# Side-chain chemistry at a nanobody interface with a BolA family protein

The target was a BolA family transcriptional regulator from Hahellaceae.

Target sequence: MNLNQLKARQDELQHINIITNEGDIYLVEAAFADHTELLVNDNGSPRTYAGVYHVKESLESLRIPAYKLVFDSPYEEI

Starting nanobody, numbered sequentially along its chain: QVQLVESGGGLVQAGGSLRLSCAASGSISSGLRMGWYRQAPGKQRELVATIIIDDRAKYADSVKGRFTISRDNAKNTVYLQMNSLKPEDTAVYYCRHQVYEHARFESYWGQGTQVTVSS

Structure prediction before any mutation:
Amino acid sequence: MNLNQLKARQDELQHINIITNEGDIYLVEAAFADHTELLVNDNGSPRTYAGVYHVKESLESLRIPAYKLVFDSPYEEI
Amino acid sequence: QVQLVESGGGLVQAGGSLRLSCAASGSISSGLRMGWYRQAPGKQRELVATIIIDDRAKYADSVKGRFTISRDNAKNTVYLQMNSLKPEDTAVYYCRHQVYEHARFESYWGQGTQVTVSS
């Protein structure tokens, strides 16, 4: 979902996941009752942020119930 | 099938230059992070350089000022320009593309390309 879609559905939102692996790239997932959706740009690529502050600034006009910071475990297939 | 294909390795004299390339083939998400790692015989694999999607680069101290990482997003390709090469740069060089797929970060690795720097 893009930012406009998130704004339109913000009343269904349970929380926002802020996701990072190495602490320099942050992604955003919108969590709903039965699924999550990645926040994307209009071209469908993941929307990326440099830090938690930048995520919160980007969403400051929305009614966000809660933020959760998620450190994704580094599993790599060999 | 996704494959990362490294090229540009070889034998070079100390003080010389090489340019490594790594292109992703097949259906792969755009890389959030692309990078180069190296492993010399009997040593652990180490980070050489990374570049993230907003063009910020990070280098190992041992290569700063000599190596330059760059990328071409349209070709989903990462490059490593290696200048002022030293014998201690001899290693197998691996490229890495990190993407976000299936609700997690995933990494793809190349097969490696040999770089040998003679004294």

All structures and binding outcomes here were computed, and none was measured.

## The CDR1 and CDR3 loops

In step 1, introducing serine in place of Leu32 and tryptophan in place of Tyr100 into the binder greatly decreased its predicted affinity. Leu32, in CDR1, had rested against target Leu27. Tyr100, in CDR3, had covered target Ile19, Leu27 and Leu38 and hydrogen-bonded to Glu29. The variant could not be placed reliably on the target, so lost nonpolar contact and excess bulk were only possible explanations.

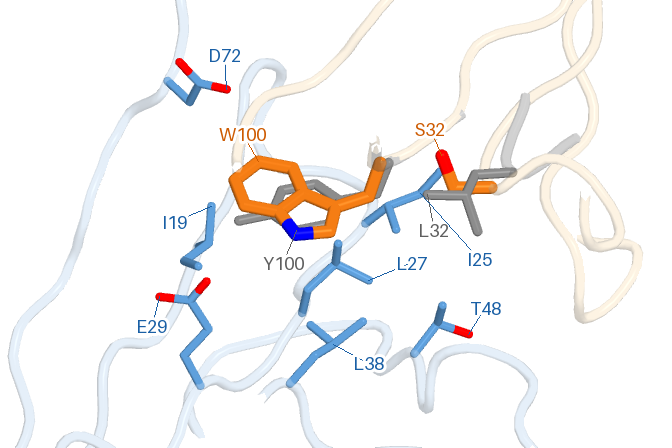
Binder Leu32 and Tyr100 (gray) and their serine and tryptophan replacements (orange), with target residues (blue) including Ile19, Leu27 and Glu29. Each close-up shows one of several predicted models, with close polar atoms joined by dashes; only those that persist from model to model count as bonds in the text.

Computationally, the step 2 binder, carrying tyrosine in place of Leu32, phenylalanine in place of Tyr100 and asparagine in place of Phe105, bound far less favorably than the starting design. Phe105 had lain against target Thr20, Asn21, Leu27 and Asp72. No trustworthy pose emerged, though removing that ring or the Tyr100 hydroxyl could have been costly.

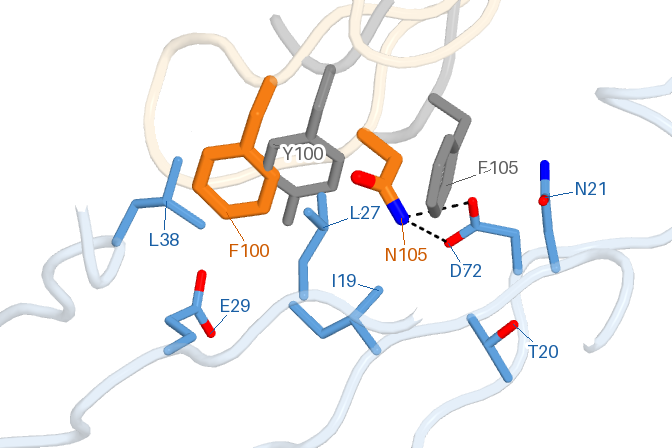
Phenylalanine in place of Tyr100 and asparagine in place of Phe105, near target Asn21, Leu27, Glu29 and Asp72.

Alanine in place of Gly31, in step 3, was likely a wash for predicted binding. Neither residue at this CDR1 position touched the target steadily. Elsewhere, binder Phe105 gained contact with target Ile19 while binder Arg33 lost its packing against target Ile25, perhaps an even trade. Glycine was retained.

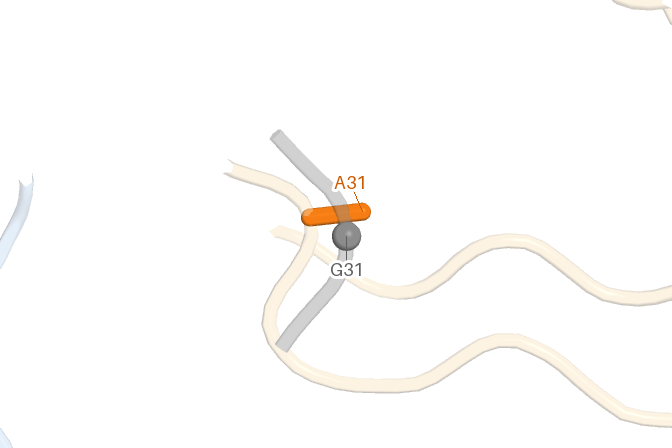
Alanine in place of Gly31, with no target residue near enough to draw.

With phenylalanine in place of Arg104 and asparagine in place of Phe105, the step 4 binder was predicted to bind far worse. Arg104 had only grazed target Asp72 and Tyr75, whereas Phe105 had packed broadly. Losing the ring at 105 was thus the likelier cause, but it was never tested alone, and the model gave no dependable pose.

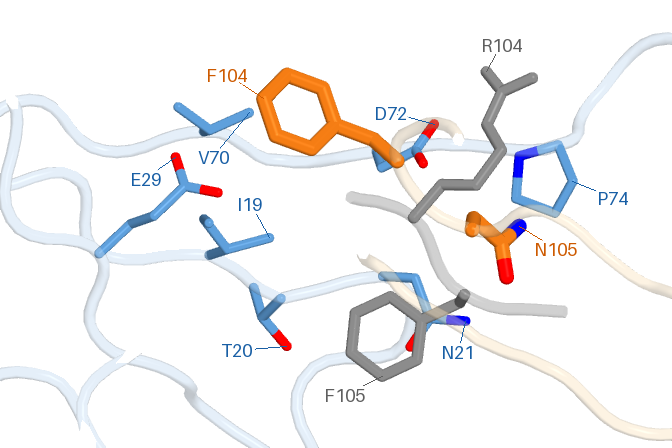
Phenylalanine in place of Arg104 and asparagine in place of Phe105, beside target Thr20, Asn21 and Asp72.

In step 5, introducing isoleucine in place of Leu32 and leucine in place of Tyr100 sharply lowered predicted affinity. The binder's placement was again uncertain. Both replacements were nonpolar, suggesting that hydrophobicity alone was not enough around target Leu27, and that shape or the hydrogen bond to target Glu29 also mattered. The starting sequence remained the best design so far.

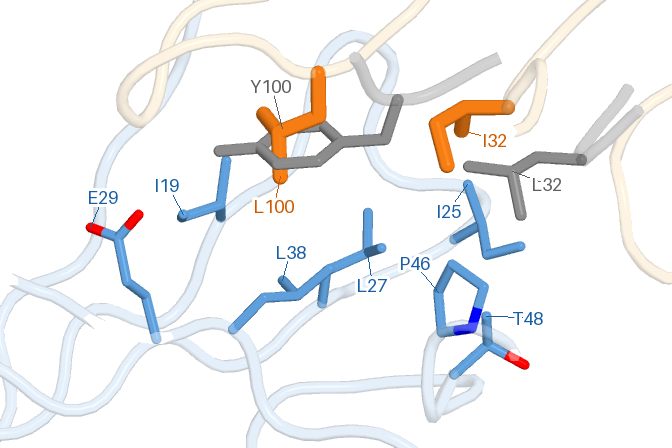
Isoleucine in place of Leu32 and leucine in place of Tyr100, with target Leu27, Glu29 and Leu38.

## CDR2 and the interface rim

The step 6 binder, carrying proline in place of Ile53, was computed to bind more favorably than the best design so far. Isoleucine at this CDR2 position had packed against target Thr48. Proline kept that contact and also reached target Ile25, while binder Ile52 gained contact with target Asp24. Because its ring restricts the backbone, proline may have held the loop in a better-fitting shape. It was carried forward.

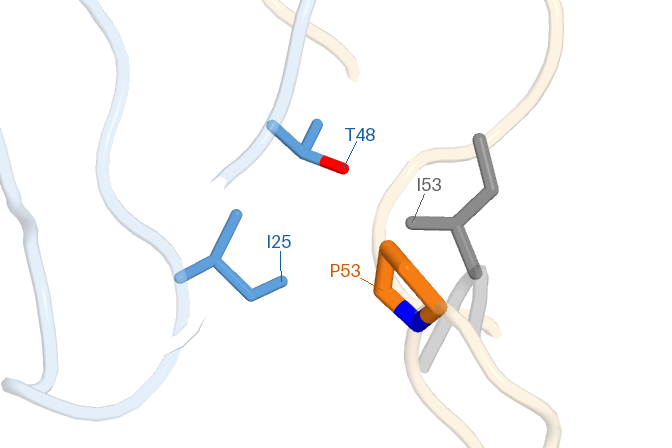
Proline in place of Ile53, beside target Ile25 and Thr48.

In step 7, tyrosine in place of Leu32, tryptophan in place of Pro53 and asparagine in place of Arg56 were together a large predicted setback. Binder residue 32 switched from target Leu27 to Ile25, and residue 53 left target Ile25 and Thr48 for Pro46. Asn56 lost arginine's faint contact with target Asp24 and Ala50, and binder Ile52 also came away from Asp24. The larger rings may have fitted poorly, and new packing of binder Tyr100 against target Glu29 did not compensate.

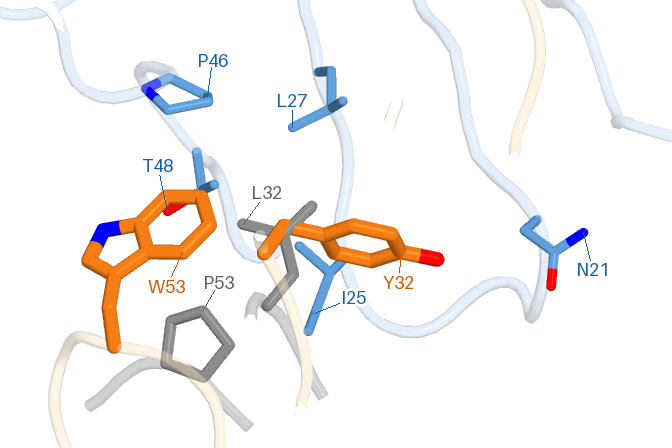
Tyrosine in place of Leu32 and tryptophan in place of Pro53, near target Ile25, Leu27, Pro46 and Thr48.

With glycine in place of Ser30, leucine in place of Ala57 and glycine in place of Ala103, the step 8 binder plausibly bound better, according to the prediction. Their own contacts explained little: Gly30 brushed target Pro46, Leu57 had no steady partner, and Gly103 gave up a marginal contact with target Glu29. The benefit may have been indirect, since binder Lys58 now formed a salt bridge with target Asp24 and binder Arg56 settled against target Ala50. All three substitutions were kept, though none could be credited alone.

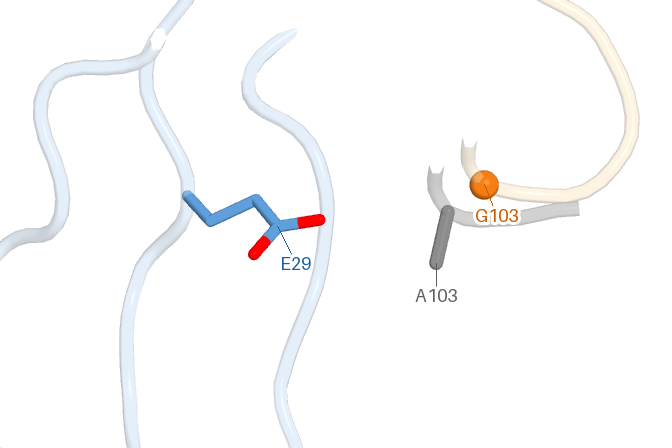
Glycine in place of Ala103, near target Glu29.

## The nonpolar surface at target Ile25 and Leu27

In step 9, introducing methionine in place of Leu32, isoleucine in place of Tyr100 and leucine in place of Phe105 greatly reduced predicted affinity. Binder residue 32 touched the target only lightly before and after. Ile100 still met target Leu27 and Leu38 and added Pro46, but could not hydrogen-bond to Glu29. Leu105 lost both the packing and the backbone hydrogen bond with target Asp72. The aromatic residues therefore seemed to support polar contacts as well as covering nonpolar surface.

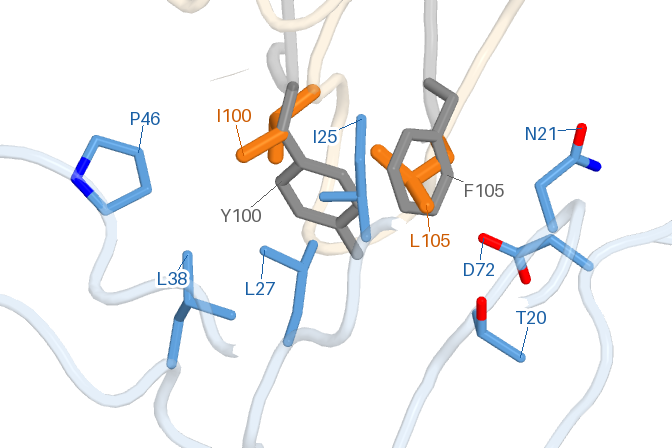
Isoleucine in place of Tyr100 and leucine in place of Phe105, with target Leu27, Leu38, Pro46 and Asp72.

Computationally, the step 10 binder, carrying asparagine in place of Ile52, leucine in place of Pro53 and isoleucine in place of Leu57, bound much less favorably than the best design so far. Asn52 kept contact with target Ile25 but lost Asp24, and Leu53 merely skimmed target Ser45, Pro46 and Thr48. Binder residue 57 still had no steady partner, so looser packing at 52 and 53 was the likelier explanation.

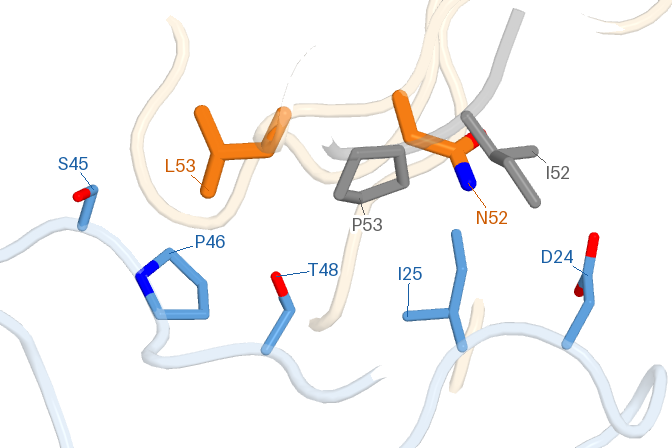
Asparagine in place of Ile52 and leucine in place of Pro53, near target Asp24, Ile25 and Thr48.

Valine in place of Ile52 with asparagine in place of Gln98, in step 11, was likely a major setback for modelled binding. Each side chain became one carbon smaller. Val52 reached target Ile25 but no longer Asp24. In CDR3, Asn98 lost glutamine's hydrogen bond to target Asn21 and only grazed Asn21 and Glu22. Reach appeared to matter at one or both positions.

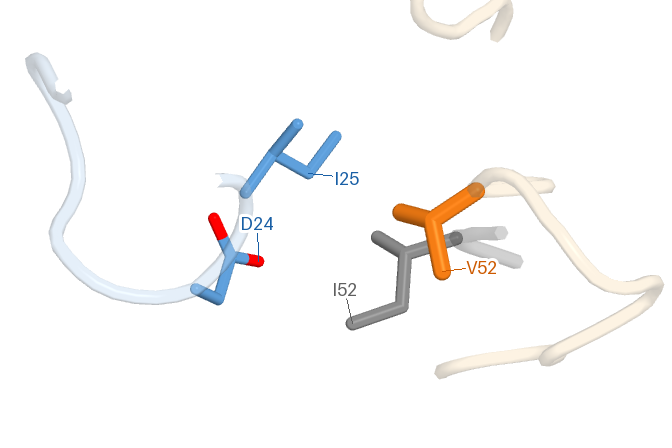
Valine in place of Ile52, beside target Asp24 and Ile25.

## The acidic loop at target Glu22 and Asp24

With asparagine in place of Leu32, lysine in place of Arg33 and tryptophan in place of Tyr100, the step 12 binder was expected to bind much worse. Lys33 preserved the salt bridges to target Glu22 and Asp24. However, Asn32 had no steady contact, and Trp100 covered target Ile19, Leu27 and Leu38 without bonding to Glu29. The binder also shifted, parting its Pro53 from target Ile25 and breaking its Lys58 salt bridge with target Asp24. Keeping the charge at 33 did not protect the wider interface.

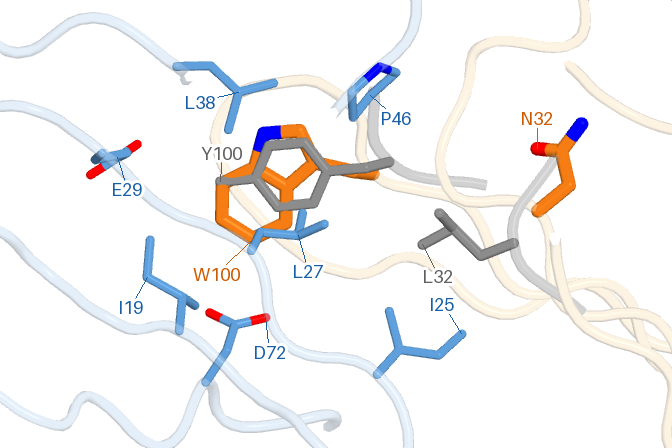
Asparagine in place of Leu32 and tryptophan in place of Tyr100, with target Ile19, Leu27, Glu29 and Leu38.

In step 13, introducing alanine in place of Gly30, glutamate in place of Arg33 and serine in place of Arg56 steeply decreased predicted affinity. No reliable pose was found. Glutamate probably repelled target Glu22 and Asp24, which Arg33 had attracted. Serine may also have been too short to replace Arg56, which had hydrogen-bonded to the backbone of target Asp24 and leaned on Ala50.

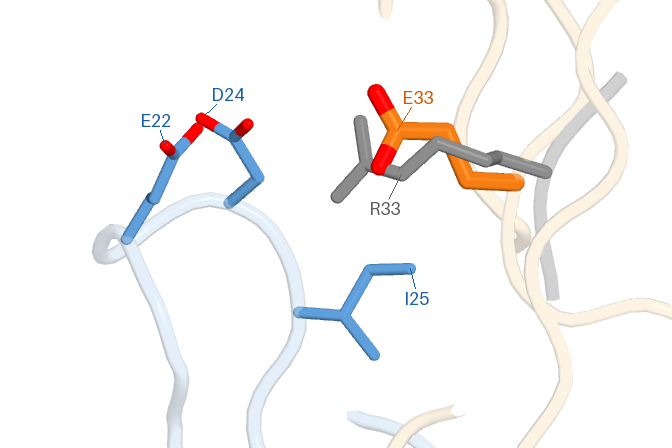
Glutamate in place of Arg33, near target Glu22, Asp24 and Ile25.

## Side chains around target Ile25

The step 14 binder, carrying valine in place of Ile52 and tyrosine in place of Phe105, was computed to bind less favorably than the best design so far. Tyr105 kept phenylalanine's contacts, added packing against target Ile19, and hydrogen-bonded to the backbone of target Ile19 and Ile25. Val52 again lost target Asp24. That loss may have outweighed the gains, or burying a hydroxyl may have carried its own cost; the two could not be separated.

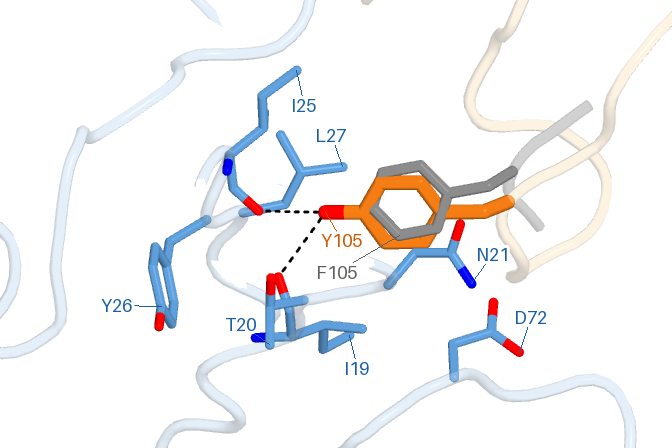
Tyrosine in place of Phe105, with target Ile19, Asn21, Ile25 and Asp72.

Leucine in place of Ile52 with glutamate in place of Asp54, in step 15, was likely an improvement in predicted binding. Leu52 packed against target Asp24 and Ile25 as isoleucine had, and neither acid at binder position 54 touched the target steadily. The contacts did not explain the gain, although leucine's different branching may have fitted better. Both substitutions were carried forward.

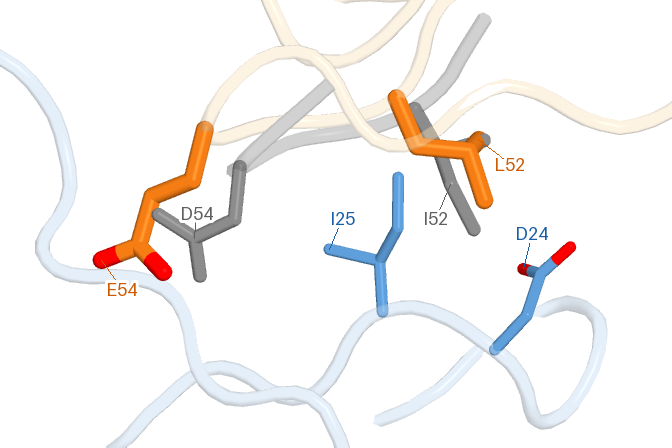
Leucine in place of Ile52 and glutamate in place of Asp54, with target Asp24 and Ile25.

With asparagine in place of Leu32, the step 16 binder was predicted to bind far worse. Leucine had by then packed against target Leu27 and Pro46, whereas asparagine held no steady contact. The two are similar in size, so this lone substitution suggested that a polar amide was poorly suited to these nonpolar partners. Leucine was retained.

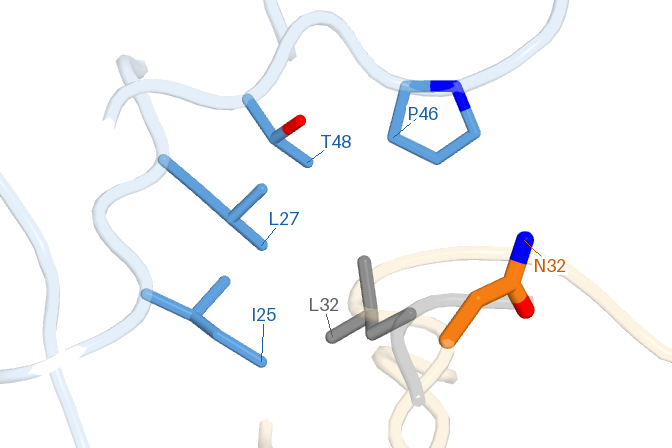
Asparagine in place of Leu32, near target Ile25, Leu27, Pro46 and Thr48.

## The whole interface

The best design overall came from step 15 and was predicted to bind far better than the start. It differed by Gly30, Leu52, Pro53, Glu54, Leu57 and Gly103, and its interface was modelled with confidence.

Final sequence: QVQLVESGGGLVQAGGSLRLSCAASGSISGGLRMGWYRQAPGKQRELVATILPEDRLKYADSVKGRFTISRDNAKNTVYLQMNSLKPEDTAVYYCRHQVYEHGRFESYWGQGTQVTVSS

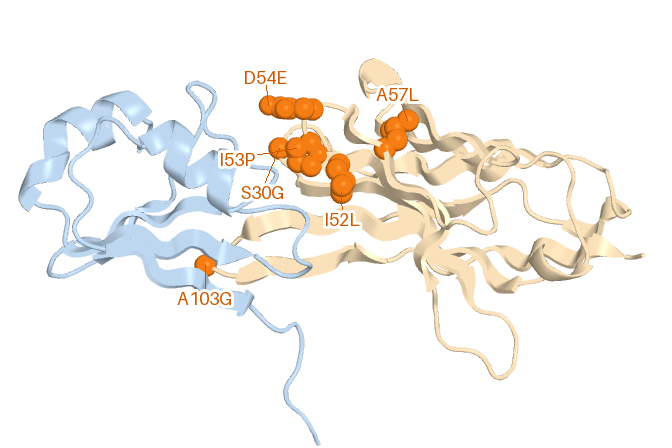
The final complex, with the target pale blue, the binder pale orange and the side chains that differ from the start as orange spheres.

The predictions favored a binder that covered the surface around target Leu27 with leucine at 32, tyrosine at 100 and phenylalanine at 105. Hydrogen bonds accompanied this packing, from binder Tyr100 to target Glu29, from the binder backbone at 105 to target Asp72, and from binder Gln98 to target Asn21. In CDR2, they favored leucine at 52 against target Asp24 and Ile25, and proline at 53 against target Ile25 and Thr48.

They also favored positive charge facing the acidic loop. Binder Arg33 paired with target Glu22 and Asp24, binder Arg96 with Glu22 and binder Lys58 with Asp24, while binder Arg56 bonded to the Asp24 backbone.

The clearest thing to avoid was asparagine at binder position 32. On the evidence of combined substitutions only, the predictions also disfavored replacing Tyr100, removing the ring at 105, shortening 52, 56 or 98, adding bulk at 53 and placing a negative charge at 33.